# Mutating a minibinder against a CAP domain-containing protein

The target is a CAP domain-containing protein from unclassified Myxococcales, possibly just one domain of it.

Target sequence: MAYWQLEEQMVPLVNERRAQGANCGSKGSFGPAPPLTVHPALRCAARKHSKDMADNNFFDHTNLMGESPGDRIDQTGYNWSTYGENIAAGNATAAATLNQWMGSDGHCANIMNPSFEHIGVGYHPGGQWGHLWTQVFGAGG

Starting binder sequence: RAFDFDPDLDNEFILEFYDENGRLRHEQIFRRIGDDLWEVIYRQYDEDGRIIREIRRIKRKENLF

Modelled complex:
Amino acid sequence: MAYWQLEEQMVPLVNERRAQGANCGSKGSFGPAPPLTVHPALRCAARKHSKDMADNNFFDHTNLMGESPGDRIDQTGYNWSTYGENIAAGNATAAATLNQWMGSDGHCANIMNPSFEHIGVGYHPGGQWGHLWTQVFGAGG
Amino acid sequence: RAFDFDPDLDNEFILEFYDENGRLRHEQIFRRIGDDLWEVIYRQYDEDGRIIREIRRIKRKENLF
């Protein structure tokens, strides 16, 4: 399956979870949240980071040049009021990766955050990780 | 799950990348230094095993991934 197809599969799965609400453990319970729409700038940032992690064999929100998720989003020209990022490694499918995130309180809270309006997903195979995923959330303002 | 690391239970996790000749070229070390604090170390090695780049960051557990 092509990388863009894996990335596109993630979005409706995320929106299903947002519509259901979720208990994010120590981060609290979240009711149903509006669906997110794909934003090309956030997708660009997410793809860049997944490729960077795969090609350069690291797993971190901060890349080897010291750039944060906010720095990457700024480089796209997206004018955020708030943003979030989740990363994951090793699962080859969108469903397994989403299940992994939903089982982690902090990642769950990012996915369920009702303030986010946009999402971008990046998938890249490579390294000893096999599969790298980044999802970036944002809201304009 | 991608790898067997649980930041609630583990005190250290090490990721290693070897080249086709079996030489260690990169590693990333996650080391607990407090209840909610972790040190994350990235190292790059040359073919002779010398460290040519090292980055150290302190992160809260919630910000590891």

None of these binders has been made or tested, so every structure and binding effect is a prediction.

## Step 1: Phe17→Met

Q: The starting design is the first template. On its first strand, Phe17 packs against the target's Asn57 and Gln128. What does Phe17→Met do?

A: The variant is predicted to bind more weakly, and the template stays. No reliable binding pose emerges, perhaps because a flexible chain offers less support than a flat ring.

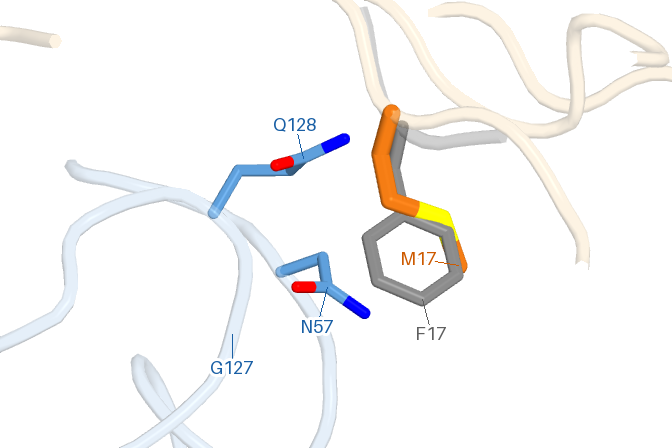
Phe17→Met beside target Asn57 and Gln128, with the old side chain gray, the new one orange and target residues blue. Here and below, any dashes link polar atoms that lie close in one sampled model; the text counts only contacts that most of the models share.

## Step 2: Glu62→Asp

Q: Binder loop residue Glu62 only grazes the target's Lys27. What comes of shortening it with Glu62→Asp?

A: Predicted binding is about the same, so the mutation is not kept. Asp62 forms a salt bridge with Lys27, but an exposed charge pair may add little here.

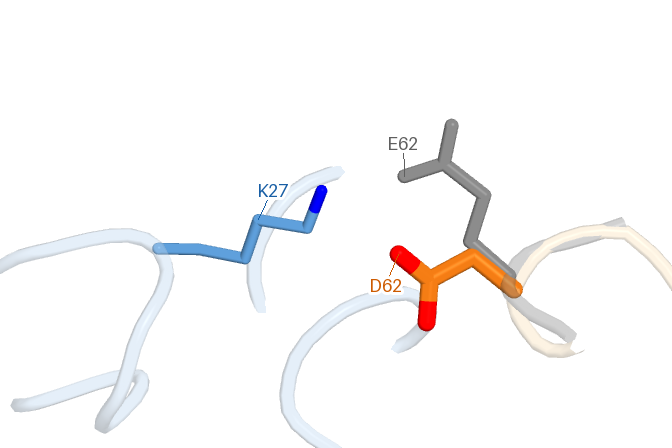
Glu62→Asp with target Lys27.

## Step 3: Phe17→Met and Phe30→Trp

Q: The binder's Phe17 rests on target Asn57 and Gln128, while Phe30, on the second strand, brushes target Phe59. How do Phe17→Met and Phe30→Trp fare together?

A: The pair is predicted to bind more tightly and becomes the template. Met17 keeps both contacts, Trp30 packs against Phe59, and binder His26 gains a hydrogen bond to Asn57. Since Met17 alone was unfavorable, the larger ring probably matters, though the mutations may work jointly.

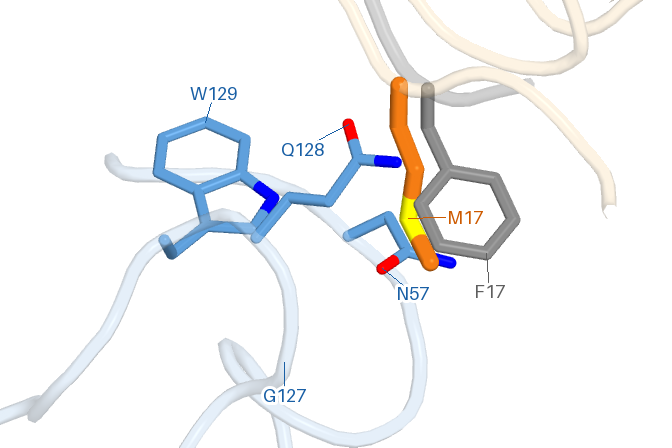
Phe17→Met with target Asn57, Gln128 and Trp129.

## Step 4: Glu62→Asp

Q: In this template, binder Glu62 forms a salt bridge with target Lys27. What does Glu62→Asp do now?

A: Tighter binding is predicted, and Asp62 is carried forward. The salt bridge persists, so the contacts do not explain the gain. A shorter acid may lose less freedom on pairing, but step 2 shows that any benefit depends on context.

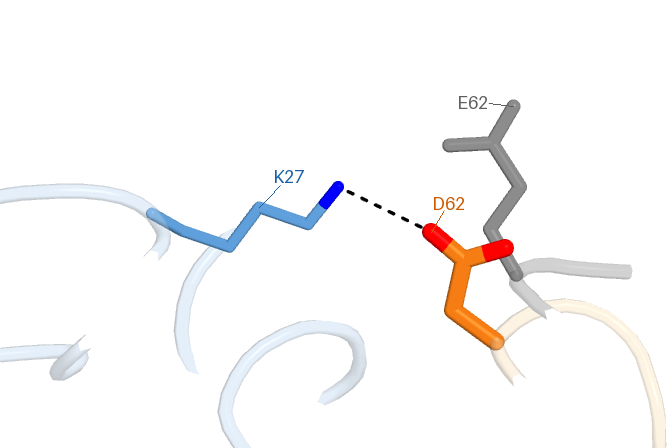
Glu62→Asp near target Lys27.

## Step 5: Leu15→Phe and Asn63→Asp

Q: Leu15, on the binder's first strand, packs against target Trp129, and binder loop residue Asn63 grazes target His61. What follows from Leu15→Phe with Asn63→Asp?

A: This variant is predicted to bind far more weakly and is dropped. Phe15 touches target Asn57 and Gln128 as well as Trp129, binder Phe13 also reaches Trp129, and Asp63 still only grazes His61. Ring bulk or the added charge could be responsible; this step cannot separate them.

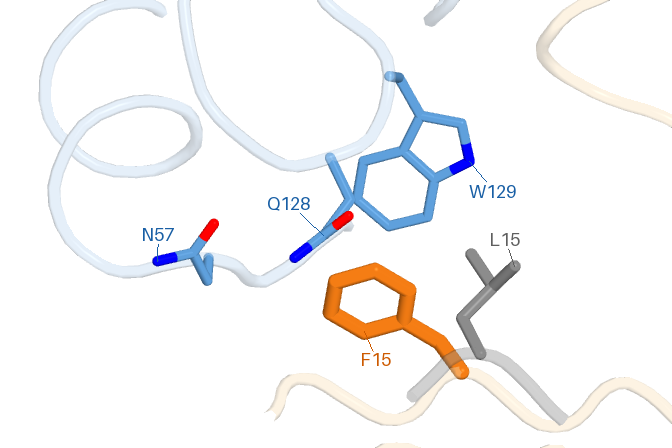
Leu15→Phe with target Asn57, Gln128 and Trp129.

## Step 6: Leu15→Met

Q: What if binder Leu15, lying against target Trp129, undergoes Leu15→Met instead?

A: The binder is predicted to bind more tightly, and Met15 joins the template. It still packs on Trp129, while binder Tyr42 gains a hydrogen bond to the backbone of target Asn56. An unbranched, sulfur-containing chain may fit the indole ring more easily.

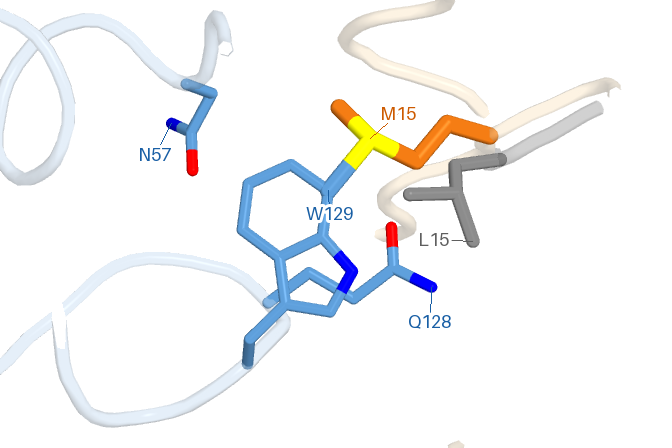
Leu15→Met with target Asn57, Gln128 and Trp129.

## Step 7: Tyr42→Phe

Q: On the binder's third strand, Tyr42 packs against target Phe58 and Leu64 and hydrogen-bonds to the backbone of Asn56. What does removing its hydroxyl with Tyr42→Phe do?

A: Predicted binding weakens, so Tyr42 stays. Phe42 preserves the packing and binder Ala2 picks up target Trp129, but the hydrogen bond is gone. The hydroxyl appears useful at this partly polar site.

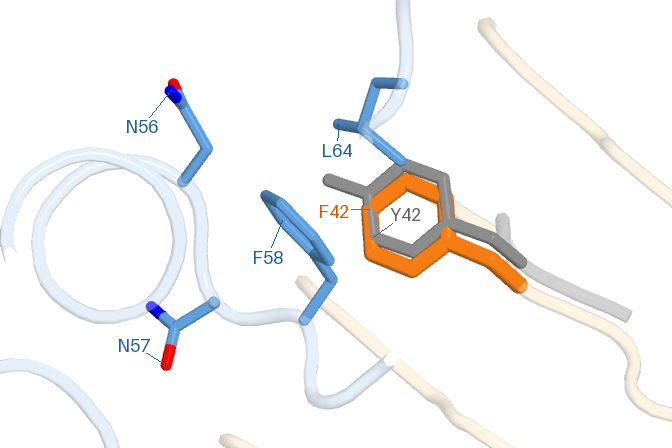
Tyr42→Phe with target Asn56, Phe58 and Leu64.

## Step 8: Arg53→Gly

Q: Arg53, on the binder's fourth strand, hydrogen-bonds to the backbone of target Leu64. How does Arg53→Gly fare?

A: It is predicted to bind more weakly and is set aside. Gly53 makes no lasting target contact. Binder Tyr42 trades its bond to target Asn56 for bonding and packing with Asp60, against which binder Lys59 now also packs. Glycine may cost strand stability as well as a hydrogen bond.

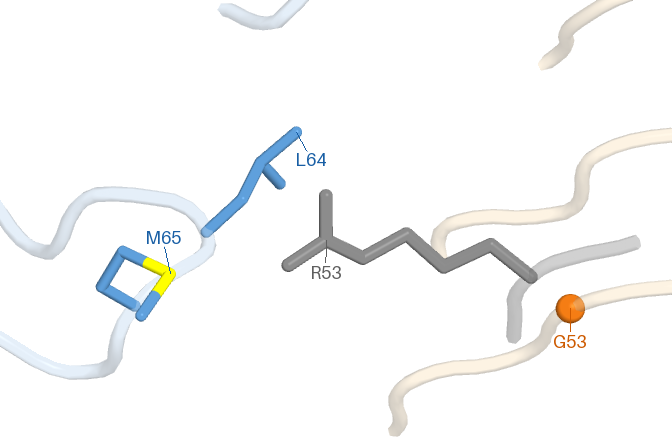
Arg53→Gly with target Leu64 and Met65.

## Step 9: Trp30→Phe

Q: Binder Trp30 packs against target Phe59. What happens when Trp30→Phe restores the original residue?

A: Much weaker binding is predicted, and Trp30 remains. Phe30 lies against target Trp129 instead. Binder Phe13 also meets Trp129, Met15 reaches target Gln128, and Tyr42 loses its bond to target Asn56. This isolates tryptophan's value in the current template, probably as a ring large enough to cover Phe59.

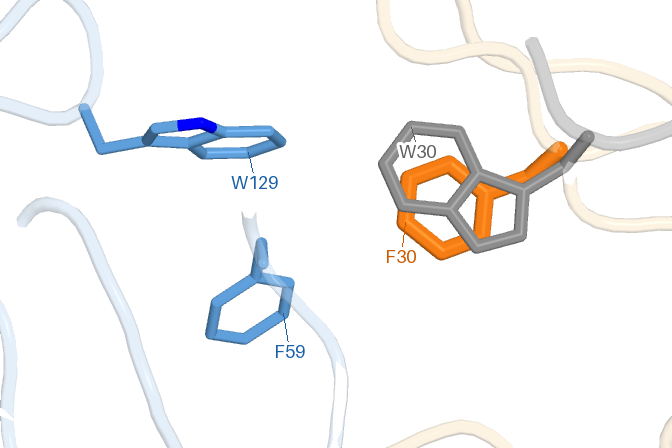
Trp30→Phe with target Phe59 and Trp129.

## Step 10: Leu64→Asn

Q: The binder's own Leu64, in its final loop, makes only glancing contact with target Asp60 and His61. What is the effect of Leu64→Asn?

A: The variant is predicted to bind far more weakly and is discarded. Its placement on the target is uncertain. Such light contacts do not explain the loss; leucine may help shape the loop that presents binder Phe65.

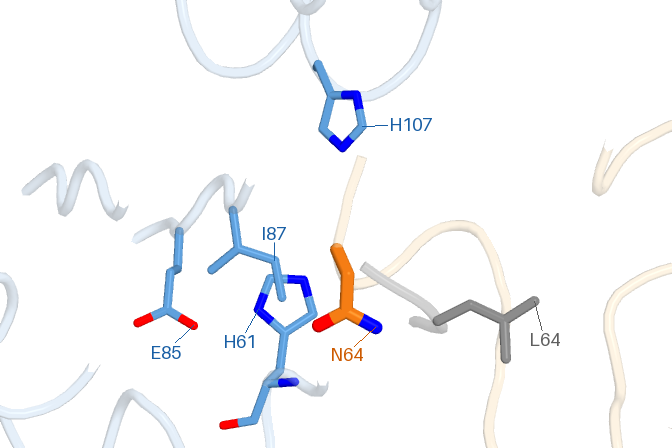
Leu64→Asn, overlaid on the earlier design's pose, with target His61, Glu85, Ile87 and His107.

## Step 11: Phe65→Leu

Q: The binder's last residue, Phe65, packs against target Phe59, Ile87 and His107, and its backbone hydrogen-bonds to His61 and His107. What does Phe65→Leu do?

A: Predicted binding falls sharply, leaving the template unchanged. No dependable pose is found. Leucine is also hydrophobic, so the site probably needs the size and flat face of a ring.

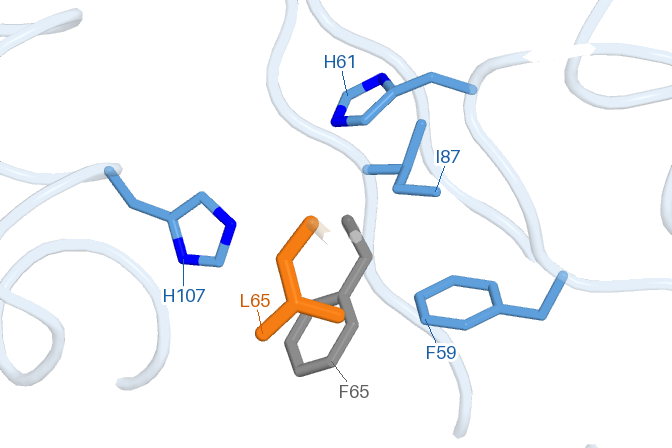
Phe65→Leu with target Phe59, His61, Ile87 and His107.

## Step 12: Glu16→Gln

Q: Glu16, on the binder's first strand, hydrogen-bonds through its backbone to target Gln128. Does removing its charge with Glu16→Gln matter?

A: Predicted binding is essentially unchanged, and Glu16 stays. Gln16 makes the same bond, as one might expect of a contact that does not use the side chain.

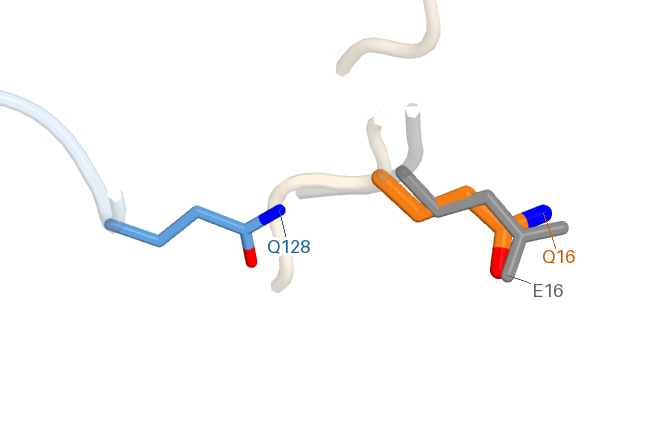
Glu16→Gln with target Gln128.

## Step 13: Asn63→Asp

Q: Binder Asn63 lightly touches target His61. What does Asn63→Asp do on its own?

A: The variant is predicted to bind more weakly and is not kept. Asp63 still just brushes His61, and binder Tyr42 loses its bond to target Asn56. An extra negative charge may unsettle the loop. It could account for part of the loss in step 5, although that template differed.

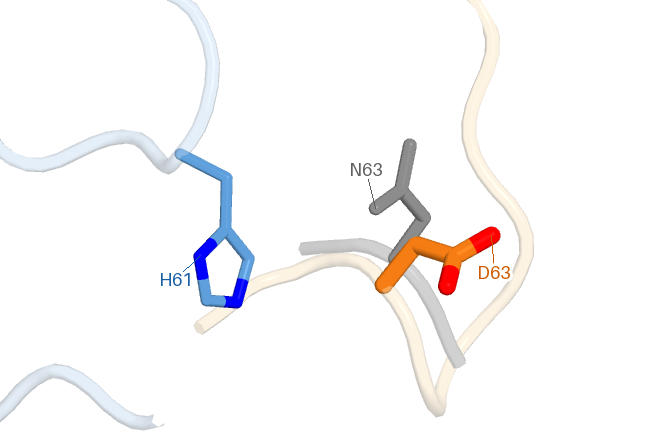
Asn63→Asp with target His61.

## Step 14: Phe13→Tyr

Q: Phe13, on the binder's first strand, has no consistent contact with the target. What comes of Phe13→Tyr?

A: This design is predicted to bind more tightly and takes over as the template. Tyr13 has no consistent target contact either, so direct interactions offer no explanation. The hydroxyl might favor the binder's own fold or better suit an exposed position.

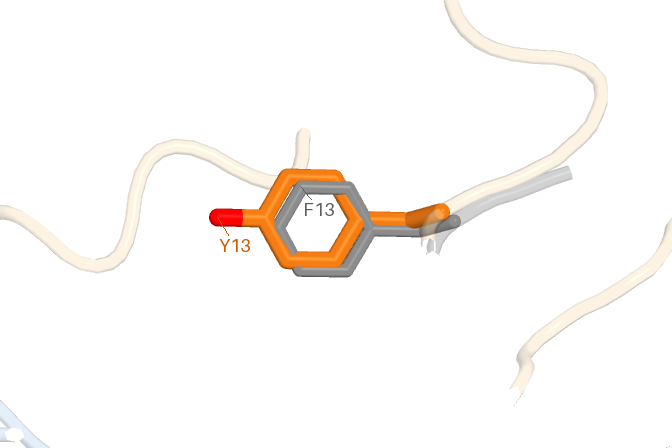
Phe13→Tyr, with no target residue near enough to be drawn.

## Step 15: Phe3→Ile

Q: In the binder's opening loop, Phe3 packs against target Phe59, Ala89 and Trp129. How does Phe3→Ile fare?

A: Far weaker binding is predicted, so Phe3 stays. Ile3 keeps all three partners and adds hydrogen bonds from its backbone to target Gln100 and the Ala89 backbone, while binder Ala2 meets target Gly90. However, binder Phe65 loses a backbone-to-backbone bond it has in this template with target Ile87. The branched chain may fill this aromatic patch poorly and shift the binder.

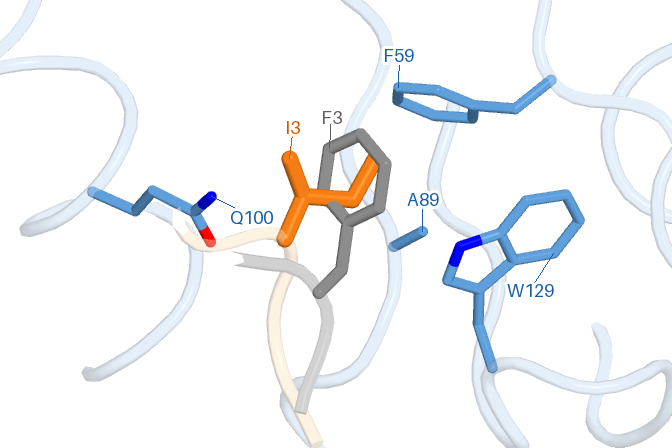
Phe3→Ile with target Phe59, Ala89, Gln100 and Trp129.

## Step 16: Asp62→Ala

Q: Binder Asp62 forms a salt bridge with target Lys27. What is the result of Asp62→Ala?

A: The binder is predicted to bind more weakly, and Asp62 is retained. Ala62 has no stable target contact. Binder Lys59 loses a hydrogen bond to target Thr62, while Arg53 gains packing on target Leu64. An acid facing Lys27 appears worthwhile.

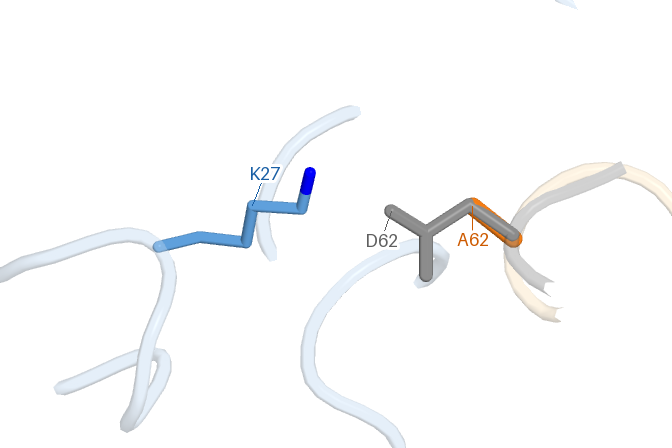
Asp62→Ala with target Lys27.

## Step 17: Phe65→Leu

Q: Binder Phe65 has the contacts described in step 11, plus the backbone bond with target Ile87. What does Phe65→Leu do in this template?

A: It is again predicted to bind far more weakly and is dropped. The pose cannot be assigned with confidence. The same result in two templates strengthens the case for an aromatic anchor.

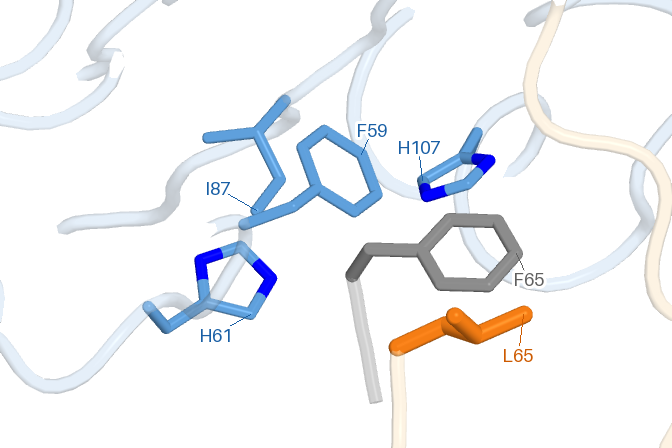
Phe65→Leu among target Phe59, His61, Ile87 and His107.

## Step 18: Val40→Arg

Q: Val40, on the binder's third strand, is in marginal contact with target Asp60. What happens with Val40→Arg?

A: A large drop in binding is predicted, so Val40 stays. The variant has no trustworthy pose. Although arginine complements an acid, it may crowd and repel the binder's Arg57 and Lys59, which already pair with Asp60.

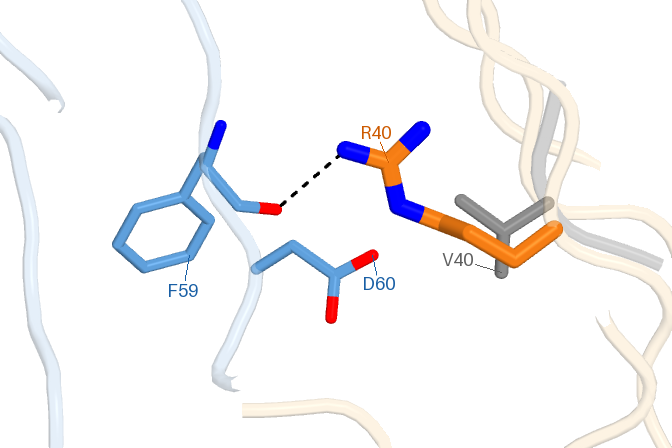
Val40→Arg with target Phe59 and Asp60.

## Step 19: Lys59→Gln and Leu64→Phe

Q: Lys59, on the binder's fourth strand, forms a salt bridge with target Asp60 and a hydrogen bond to Thr62. Binder Leu64 grazes target Asp60 and His61. What do Lys59→Gln and Leu64→Phe do together?

A: The pair is predicted to bind much more weakly, and the template stands. No clear pose is obtained. Glutamine cannot form the salt bridge, and phenylalanine may distort the loop, but neither can be singled out.

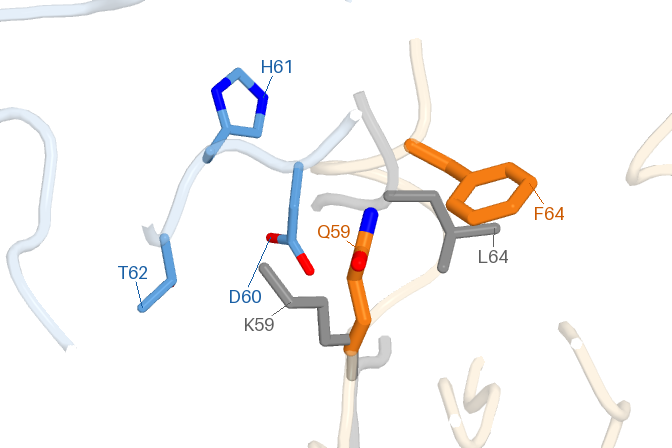
Lys59→Gln and Leu64→Phe, overlaid on the earlier design's pose, with target Asp60, His61 and Thr62.

## The final design

The best design is the template from step 14, carrying Phe13→Tyr, Leu15→Met, Phe17→Met, Phe30→Trp and Glu62→Asp. It is predicted to bind far more tightly than the starting design, with a confidently modelled interface.

Final binder sequence: RAFDFDPDLDNEYIMEMYDENGRLRHEQIWRRIGDDLWEVIYRQYDEDGRIIREIRRIKRKDNLF

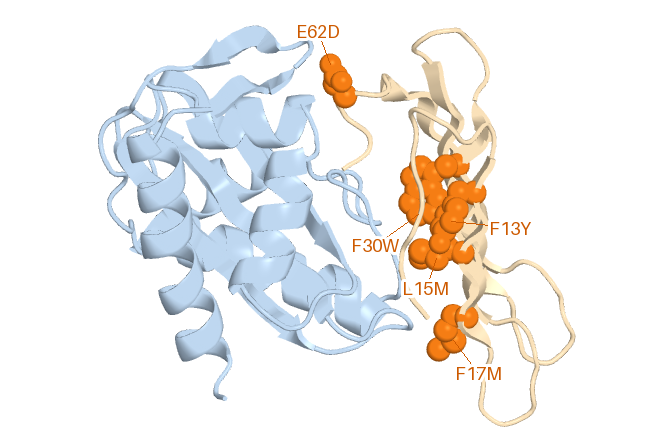
The final complex, with the target pale blue, the binder pale orange and side chains that differ from the start as orange spheres.

## What this target wants from a binder

The predictions favor large aromatic side chains around the target's Phe59. Binder Trp30 covers it, Phe3 links it with Ala89 and Trp129, and Phe65 packs against it, Ile87 and His107 while making backbone hydrogen bonds. Nearby, flexible Met15 suits target Trp129. Met17 rests on target Asn57, but shows no benefit alone.

They also favor complementary charges: binder Arg57 and Lys59 at target Asp60, and Asp62 at target Lys27. Binder Tyr42 packs on target Phe58 and Leu64 and does better than phenylalanine, although its bond to Asn56 is not seen in the final model. Binder position 16 bonds through its backbone and accepts glutamate or glutamine. Tyr13 and Arg53 are favored despite lacking steady target contacts in that model.

The changes to avoid, according to these predictions, are smaller side chains at binder positions 3, 30 and 65, glycine at 53, loss of the acid at 62, and new charges such as Arg40 or Asp63. Binder Leu64 is best left alone despite its light contact. Extra contacts are no guarantee of tighter predicted binding, and a mutation that is neutral in one template can help in another.